Designing a minibinder against a Nocardia NUDIX hydrolase

The target is a NUDIX hydrolase from Nocardia: MWCAVWDFEVSPKRSIGETVLAELERRASADAVALRVGVVVAHNDAVLMLEHEEHAEGRSPLHLPGTVVRSGESLAGAVVRAVREETGLDVVDIVRHLGSFDYLSAAGKPVRREHFVAEVATTGPVRVTNYADYRWVPLAGELPVTPSIRRILGKYQE

The starting minibinder is: MRVRLEFAKGGKSKPEELYLESDGEIATLYLKTEDGELREISFDAEEGDFDVESLIKYLERALENIKKSPSDFAKEMIKQLEVVLDALRKVYEQ

Structure prediction before any mutation:
């Protein structure tokens, strides 16, 4: 096997536990919902958030790194990919499940977004791809996030 | 964006409250029933604002799709969609 082809072949630790991940996958299959992930990356009581360009009438809310879980992709794989693709950081541990919320996709199909806490090898440099910028947002401060993200971050702080 | 929708019934009853809240990624329709129960349906707001007619058409399409794969989860979602759609149609028809 070529080591150069698989630079990221080391799988992260799964402190969350395989049973939790397997049950979430089983429930999504039983419910016939598509999966997405949202990821809380924390450092020094701050959370890594992503920022779209400002819209004409105000500030956009901040977003967590996230992605669609692909056909044949595990939740753990989607967490790693989401963080790497959107921030350039490498996940070393998937620590906790924070919960989910369900919504209808643009095509009118049920989607479940599952949220996890992940630890990264380093906290920088951060490189954004699909967003204009990033911020390490203190959890003690005012959080310019959606109500659903505020709820998830509230669970992190419990 | 928040749109408050009111239903007048004989001019003496408390109107049901139906409103849409969006953060540009996820939109949620809220229906506050006469007895104070809150029902909600969340959906992708990727393209921005919806008018009432477009929202009805979108939710009708979603309902059709969900009915094709009746799981226990889908049955509950169907119930919530039907209640919210009925309220939304009443607003549109007025």
């Amino acid at each position: 096997m070529w080591c150069a082809v698989w630079d990221f072949e080391v799988s992260p630790k799964r402190s969350i536990g395989e049973t939790v991940l397997a049950e979430l996958e089983r429930r999504a299959s039983a419910d016939a919902v598509a999966l997405r992930v949202g990821v809380v990356v924390a450092h020094n009581d701050a959370v890594l958030m992503l920022e779209h360009e400002e819209h004409a009438e105000g500030r956009s809310p901040l977003h967590l790194p996230g992605t669609v879980v692909r056909s044949g992709e595990s939740l753990a794989g989607a967490v790693v990919r989401a963080v790497r693709e959107e921030t350039g950081l490498d996940v070393v541990d998937i620590v906790r499940h924070l919960g989910s919320f369900d919504y209808l996709s643009a095509a009118g199909k049920p989607v479940r977004r599952e949220h996890f806490v992940a630890e990264v090898a380093t906290t920088g440099p951060v490189r954004v791809t699909n967003y204009a910028d990033y911020r390490w947002v203190p959890l003690a401060g005012e959080l310019p996030v959606t109500p659903s993200i505020r709820r998830i971050l509230g669970k992190y702080q419990e | 964006m928040r749109v408050r929708l009111e239903f007048a019934k004989g001019g003496k009853s408390k109107p049901e409250e139906l409103y849409l809240e969006s953060d540009g990624e996820i939109a949620t329709l809220y229906l506050k029933t006469e007895d104070g129960e809150l029902r909600e349906i969340s959906f992708d707001a990727e393209e921005g604002d919806f008018d009432v007619e477009s929202l009805i058409k979108y939710l009708e399409r979603a309902l059709e799709n969900i009915k094709k794969s009746p799981s226990d989860f889908a049955k509950e979602m169907i119930k919530q969609l039907e209640v919210v759609l009925d309220a939304l149609r009443k607003v549109y028809e007025q």

Every structure and binding effect described here is a computed prediction, and none is measured.

1. Problem: What do E25K, in a binder loop, and Y58D, in its first helix, do to binding? Solution: Predicted binding is weaker, so the start remains the working design. Lys25 gains a hydrogen bond to target Tyr131, but gives up glutamate's hydrogen bond to His63 and salt bridge with Arg113. Short Asp58 loses tyrosine's hydrogen bonds to the target backbone at Leu104 and Ser105. Either loss could matter.

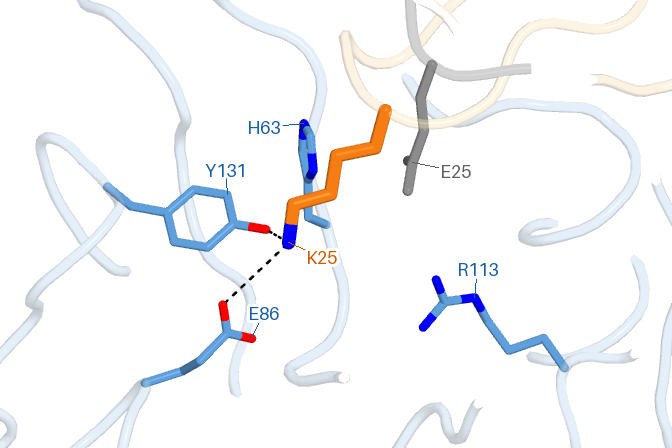
E25K is shown near target His63, Arg113 and Tyr131, with the old side chain gray, the new one orange and target residues blue. Throughout, dashed lines are the polar contacts of just the one model drawn; the text counts only contacts that most of the models share.

2. Problem: What about V52A and L81I, in the binder's first and second helices? Solution: The prediction is essentially unchanged, and neither is kept. Position 52 has no lasting target contact with either side chain. Ile81 only grazes target Leu104, against which leucine rests, so some loosening here seems tolerable.

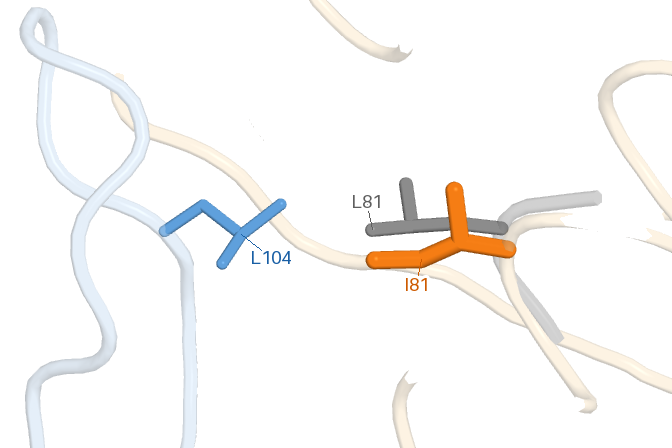
L81I is shown beside target Leu104.

3. Problem: How does Y58L fare with F73D, in the second helix? Solution: The pair brings a predicted loss and is dropped. Leu58 lacks the hydroxyl that bonds to the target backbone. Binder Phe73 lies against target Asp31, Val33 and Asp102, whereas Asp73 puts a negative charge near Asp31, probably adding repulsion to lost packing.

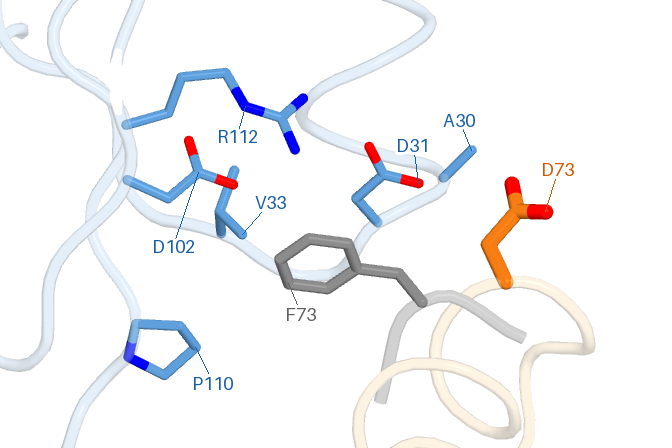
F73D is shown with target Asp31, Val33 and Asp102.

4. Problem: What follows from E25Y with Y58N? Solution: The variant comes out far behind in the prediction and is discarded. It cannot be placed reliably on the target, so its contacts are unknown. Tyrosine cannot supply the charge that pairs with target Arg113, and asparagine probably lacks the reach of binder Tyr58.

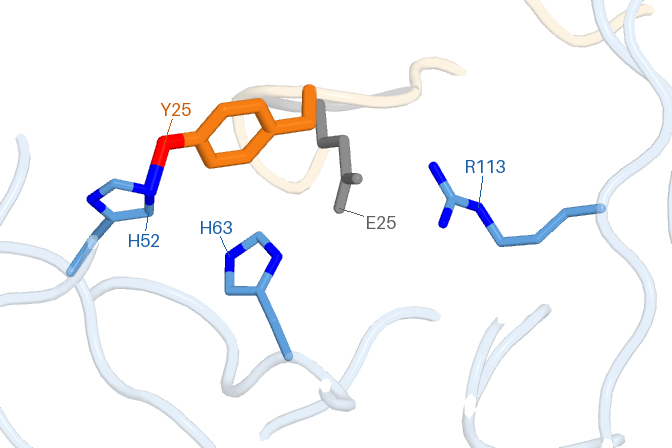
E25Y is shown with target His52, His63 and Arg113.

5. Problem: Suppose F43H, in the binder's fourth strand, accompanies Y58K. What happens? Solution: Predicted binding is much weaker, and the working design stands. No dependable binding arrangement emerges. Both original aromatic residues engage target Leu104, Phe43 by packing and Tyr58 by a hydrogen bond to its backbone, and more polar replacements may suit that patch poorly.

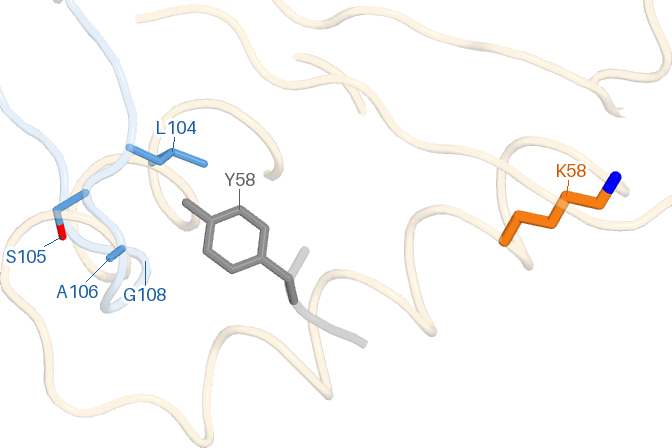
Y58K, overlaid on the earlier design's pose, is shown with target Leu104, Ser105, Ala106 and Gly108.

6. Problem: Do E16Q, in a loop, and I66V, in the first helix, change anything? Solution: The round ends level in the prediction, and neither is retained. Position 16 makes no steady contact before or after. Ile66 skims target Leu104, Gly108 and Pro110, while the smaller valine settles against Pro110. Neighboring binder Asn65 adds a hydrogen bond to the target's Gly108 backbone, without evident net benefit.

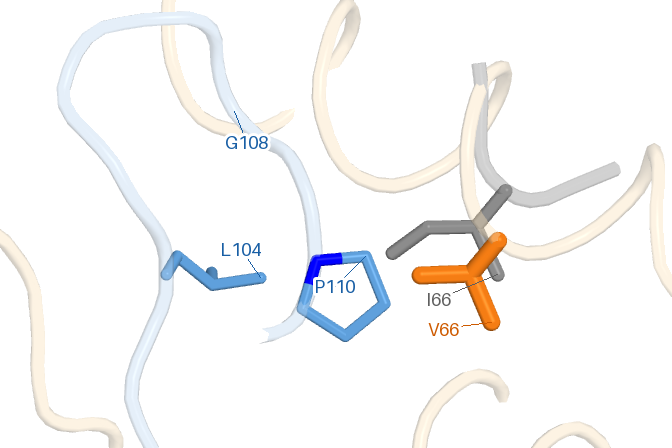
I66V is shown with target Leu104, Gly108 and Pro110.

7. Problem: What if both positions stay aromatic, with F43Y and Y58H? Solution: These substitutions are expected to hurt and are set aside. Tyr43 only brushes target Tyr103 and Leu104, and His58 holds no stable contact. A new salt bridge from binder Glu40 to target Arg151 apparently does not compensate. Aromatic character alone seems insufficient for this pair.

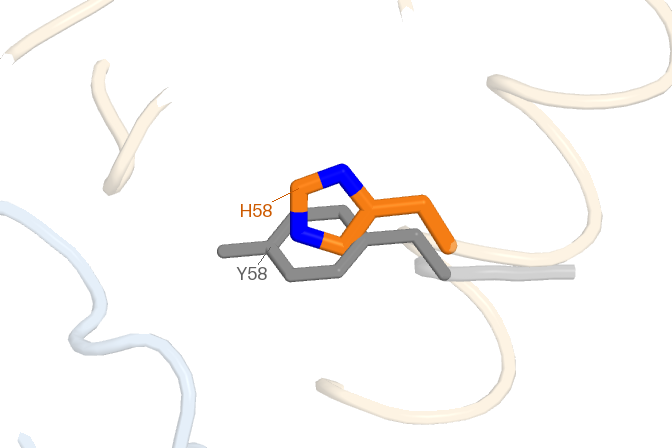
Y58H is shown with the old binder overlaid on the new pose.

8. Problem: Where do the loop substitution D23Q and the helix substitution I66R lead? Solution: They give a large predicted loss and are not adopted. The variant's placement is uncertain. In the working design, Asp23 touches target Thr146 and Ile66 lies near target Leu104 and Pro110. A long, charged arginine may fit those nonpolar neighbors badly, though the glutamine could also contribute.

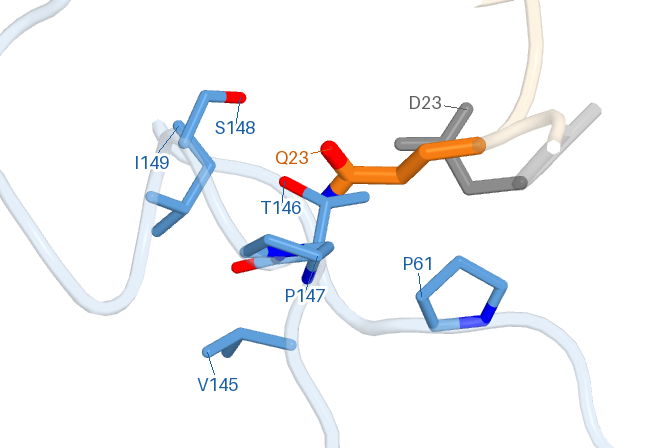
D23Q, overlaid on the earlier design's pose, is shown near target Thr146, Pro147 and Ser148.

9. Problem: How do N65L, in the first helix, and S71A, in the following loop, compare with the working design? Solution: Predicted binding is about the same, and neither is carried forward. Leu65 forfeits asparagine's hydrogen bond to the backbone of target Ala107, while Ala71 sits more closely against target Asp31 than serine does. The effects may be small or may cancel.

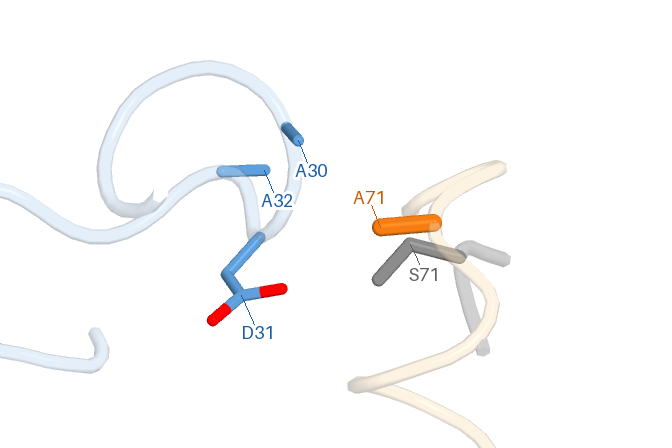
S71A is shown with target Ala30, Asp31 and Ala32.

10. Problem: What is the effect of I66E with F73V? Solution: The pair is expected to hurt greatly and is rejected. There is no trustworthy model of the bound variant. Glutamate may be costly near target Leu104 and Pro110, and valine offers less packing surface than binder Phe73, but this round cannot separate the two.

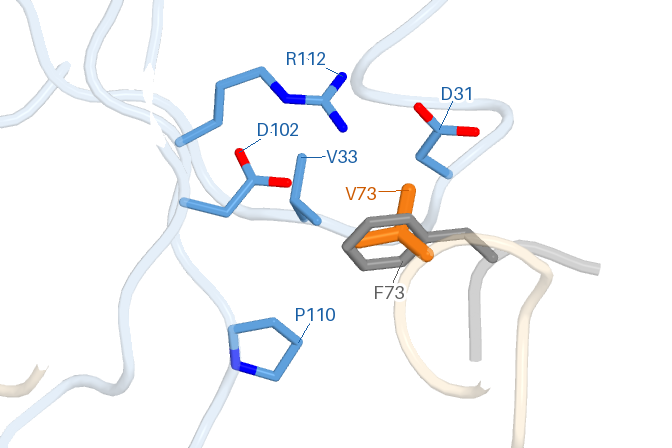
F73V is shown with target Asp31, Val33 and Asp102.

11. Problem: What comes of I26F, in the third strand, and E46M, in a loop? Solution: The prediction hardly moves, so the working design stays. Ile26 contacts target Tyr103, and the larger phenylalanine also reaches Phe101 and Arg113. Either residue at binder position 46 merely grazes target Ala106. There seems to be room for a ring at position 26, yet added contact brings no clear advantage.

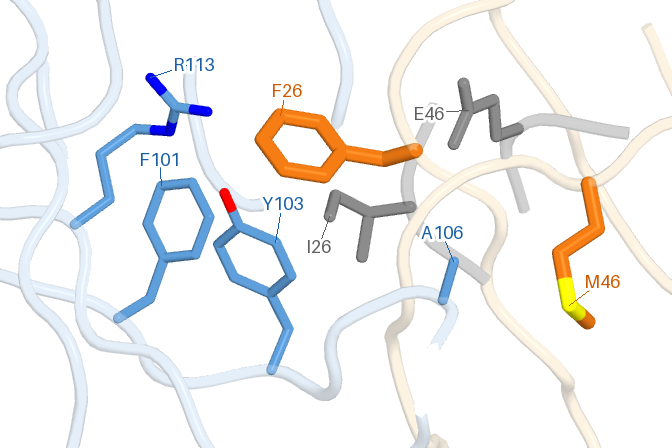
I26F and E46M are shown with target Phe101, Tyr103, Ala106 and Arg113.

12. Problem: How does E25K behave alongside I26V? Solution: This variant falls far behind in the prediction and is dropped. Its bound position is unresolved. Lysine replaces the acidic partner of target Arg113 with a like charge, and valine may pack less well against target Tyr103. Every variant lacking binder Glu25 has fared worse, which suggests that the acid matters, although each carries another substitution.

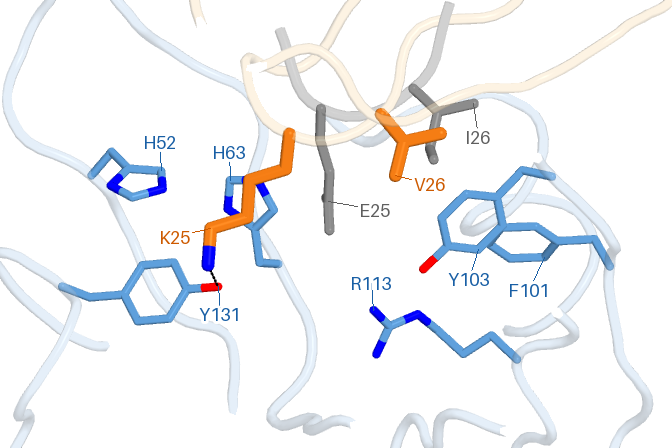
E25K and I26V are shown with target His63, Tyr103, Arg113 and Tyr131.

13. Problem: What about L59Y, in the first helix, with S71M? Solution: The predicted loss is large, and neither is kept. The original Leu59 lightly touches target Leu104, as binder Ser71 does target Ala30 and Asp31. Bulkier replacements might crowd the interface or disturb the binder's fold, but without a reliable complex, contacts cannot explain the result.

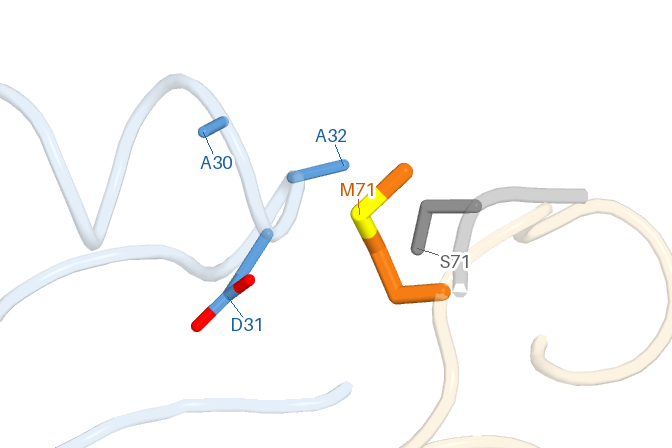
S71M is shown with target Ala30, Asp31 and Ala32.

14. Problem: What happens when I66V and F73V come together? Solution: Predicted binding is stronger, and this variant becomes the working design. Val66 nestles against target Pro110, and Val73 keeps contact with target Asp31 while releasing Val33 and Asp102. Binder Ile41 and Glu46 now meet target Leu104 and Ala106, respectively, so the smaller side chains may let the binder seat differently. Neither substitution earns the credit alone. However, this variant differs from that of round 10 only at position 66, where the prediction strongly prefers valine to glutamate.

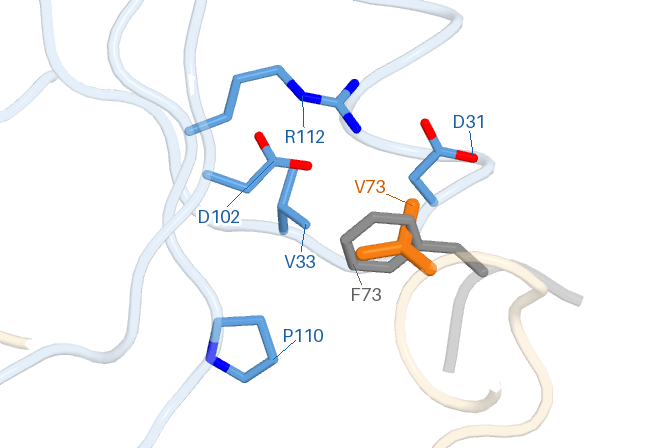
F73V is shown near target Asp31, Val33, Asp102 and Pro110.

15. Problem: With both valines in place, what do the loop substitutions G24A and S71T do? Solution: They bring a predicted gain and join the working design. Gly24 only brushes target Arg59, whereas Ala24 lies against target His52 and Pro61 and makes a backbone-to-backbone hydrogen bond with Ser60. Its methyl group may both fill space and steady the loop. Thr71 stays against target Asp31 but loses serine's hydrogen bond to that residue's backbone. Binder Glu21 also gains packing with target Pro147 and a salt bridge to Arg150. The contacts do not establish each substitution's share.

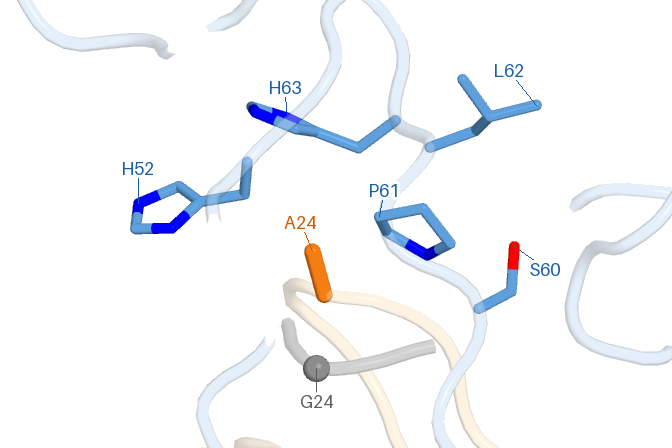
G24A is shown with target His52, Ser60 and Pro61, with the old binder overlaid on the new pose.

The best design overall carries G24A, I66V, S71T and F73V, and comes out far ahead of the start in the prediction: MRVRLEFAKGGKSKPEELYLESDAEIATLYLKTEDGELREISFDAEEGDFDVESLIKYLERALENVKKSPTDVAKEMIKQLEVVLDALRKVYEQ

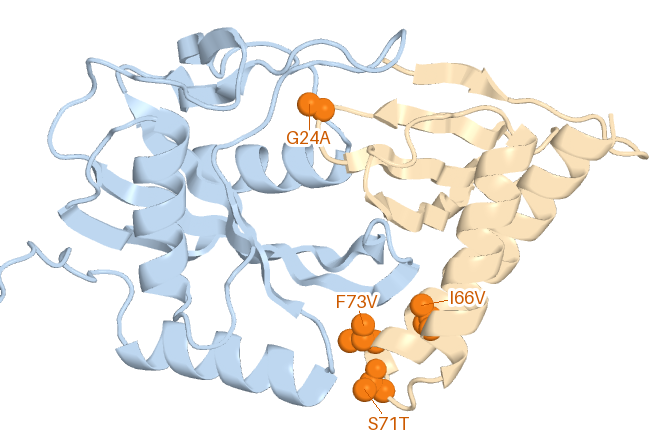
The whole final complex is shown with the target pale blue, the binder pale orange and the side chains that differ from the start as orange spheres.

What does this target want from a binder? The predictions favor an interface built around target Leu104. Binder Ser42 and Asp44 pair with its backbone, while nonpolar Ile41, Phe43, Ala62, Met77 and Leu81 gather around it. Binder position 58 appears to need tyrosine's reach and hydroxyl: every replacement accompanies a predicted loss, although none is tried alone. Elsewhere, the favored design keeps acidic Glu25 facing target His63 and Arg113, and a hydrophobic residue at position 26 against target Tyr103.

The predictions also favor compact side chains in two binder pairs, Val66 with Val73 and Ala24 with Thr71. With the caution that all substitutions come in pairs, they argue against removing the acid at binder position 25, making 43 more polar, putting a charge at 66, placing an acid at 73 beside target Asp31, or enlarging binder positions 59 and 71 together.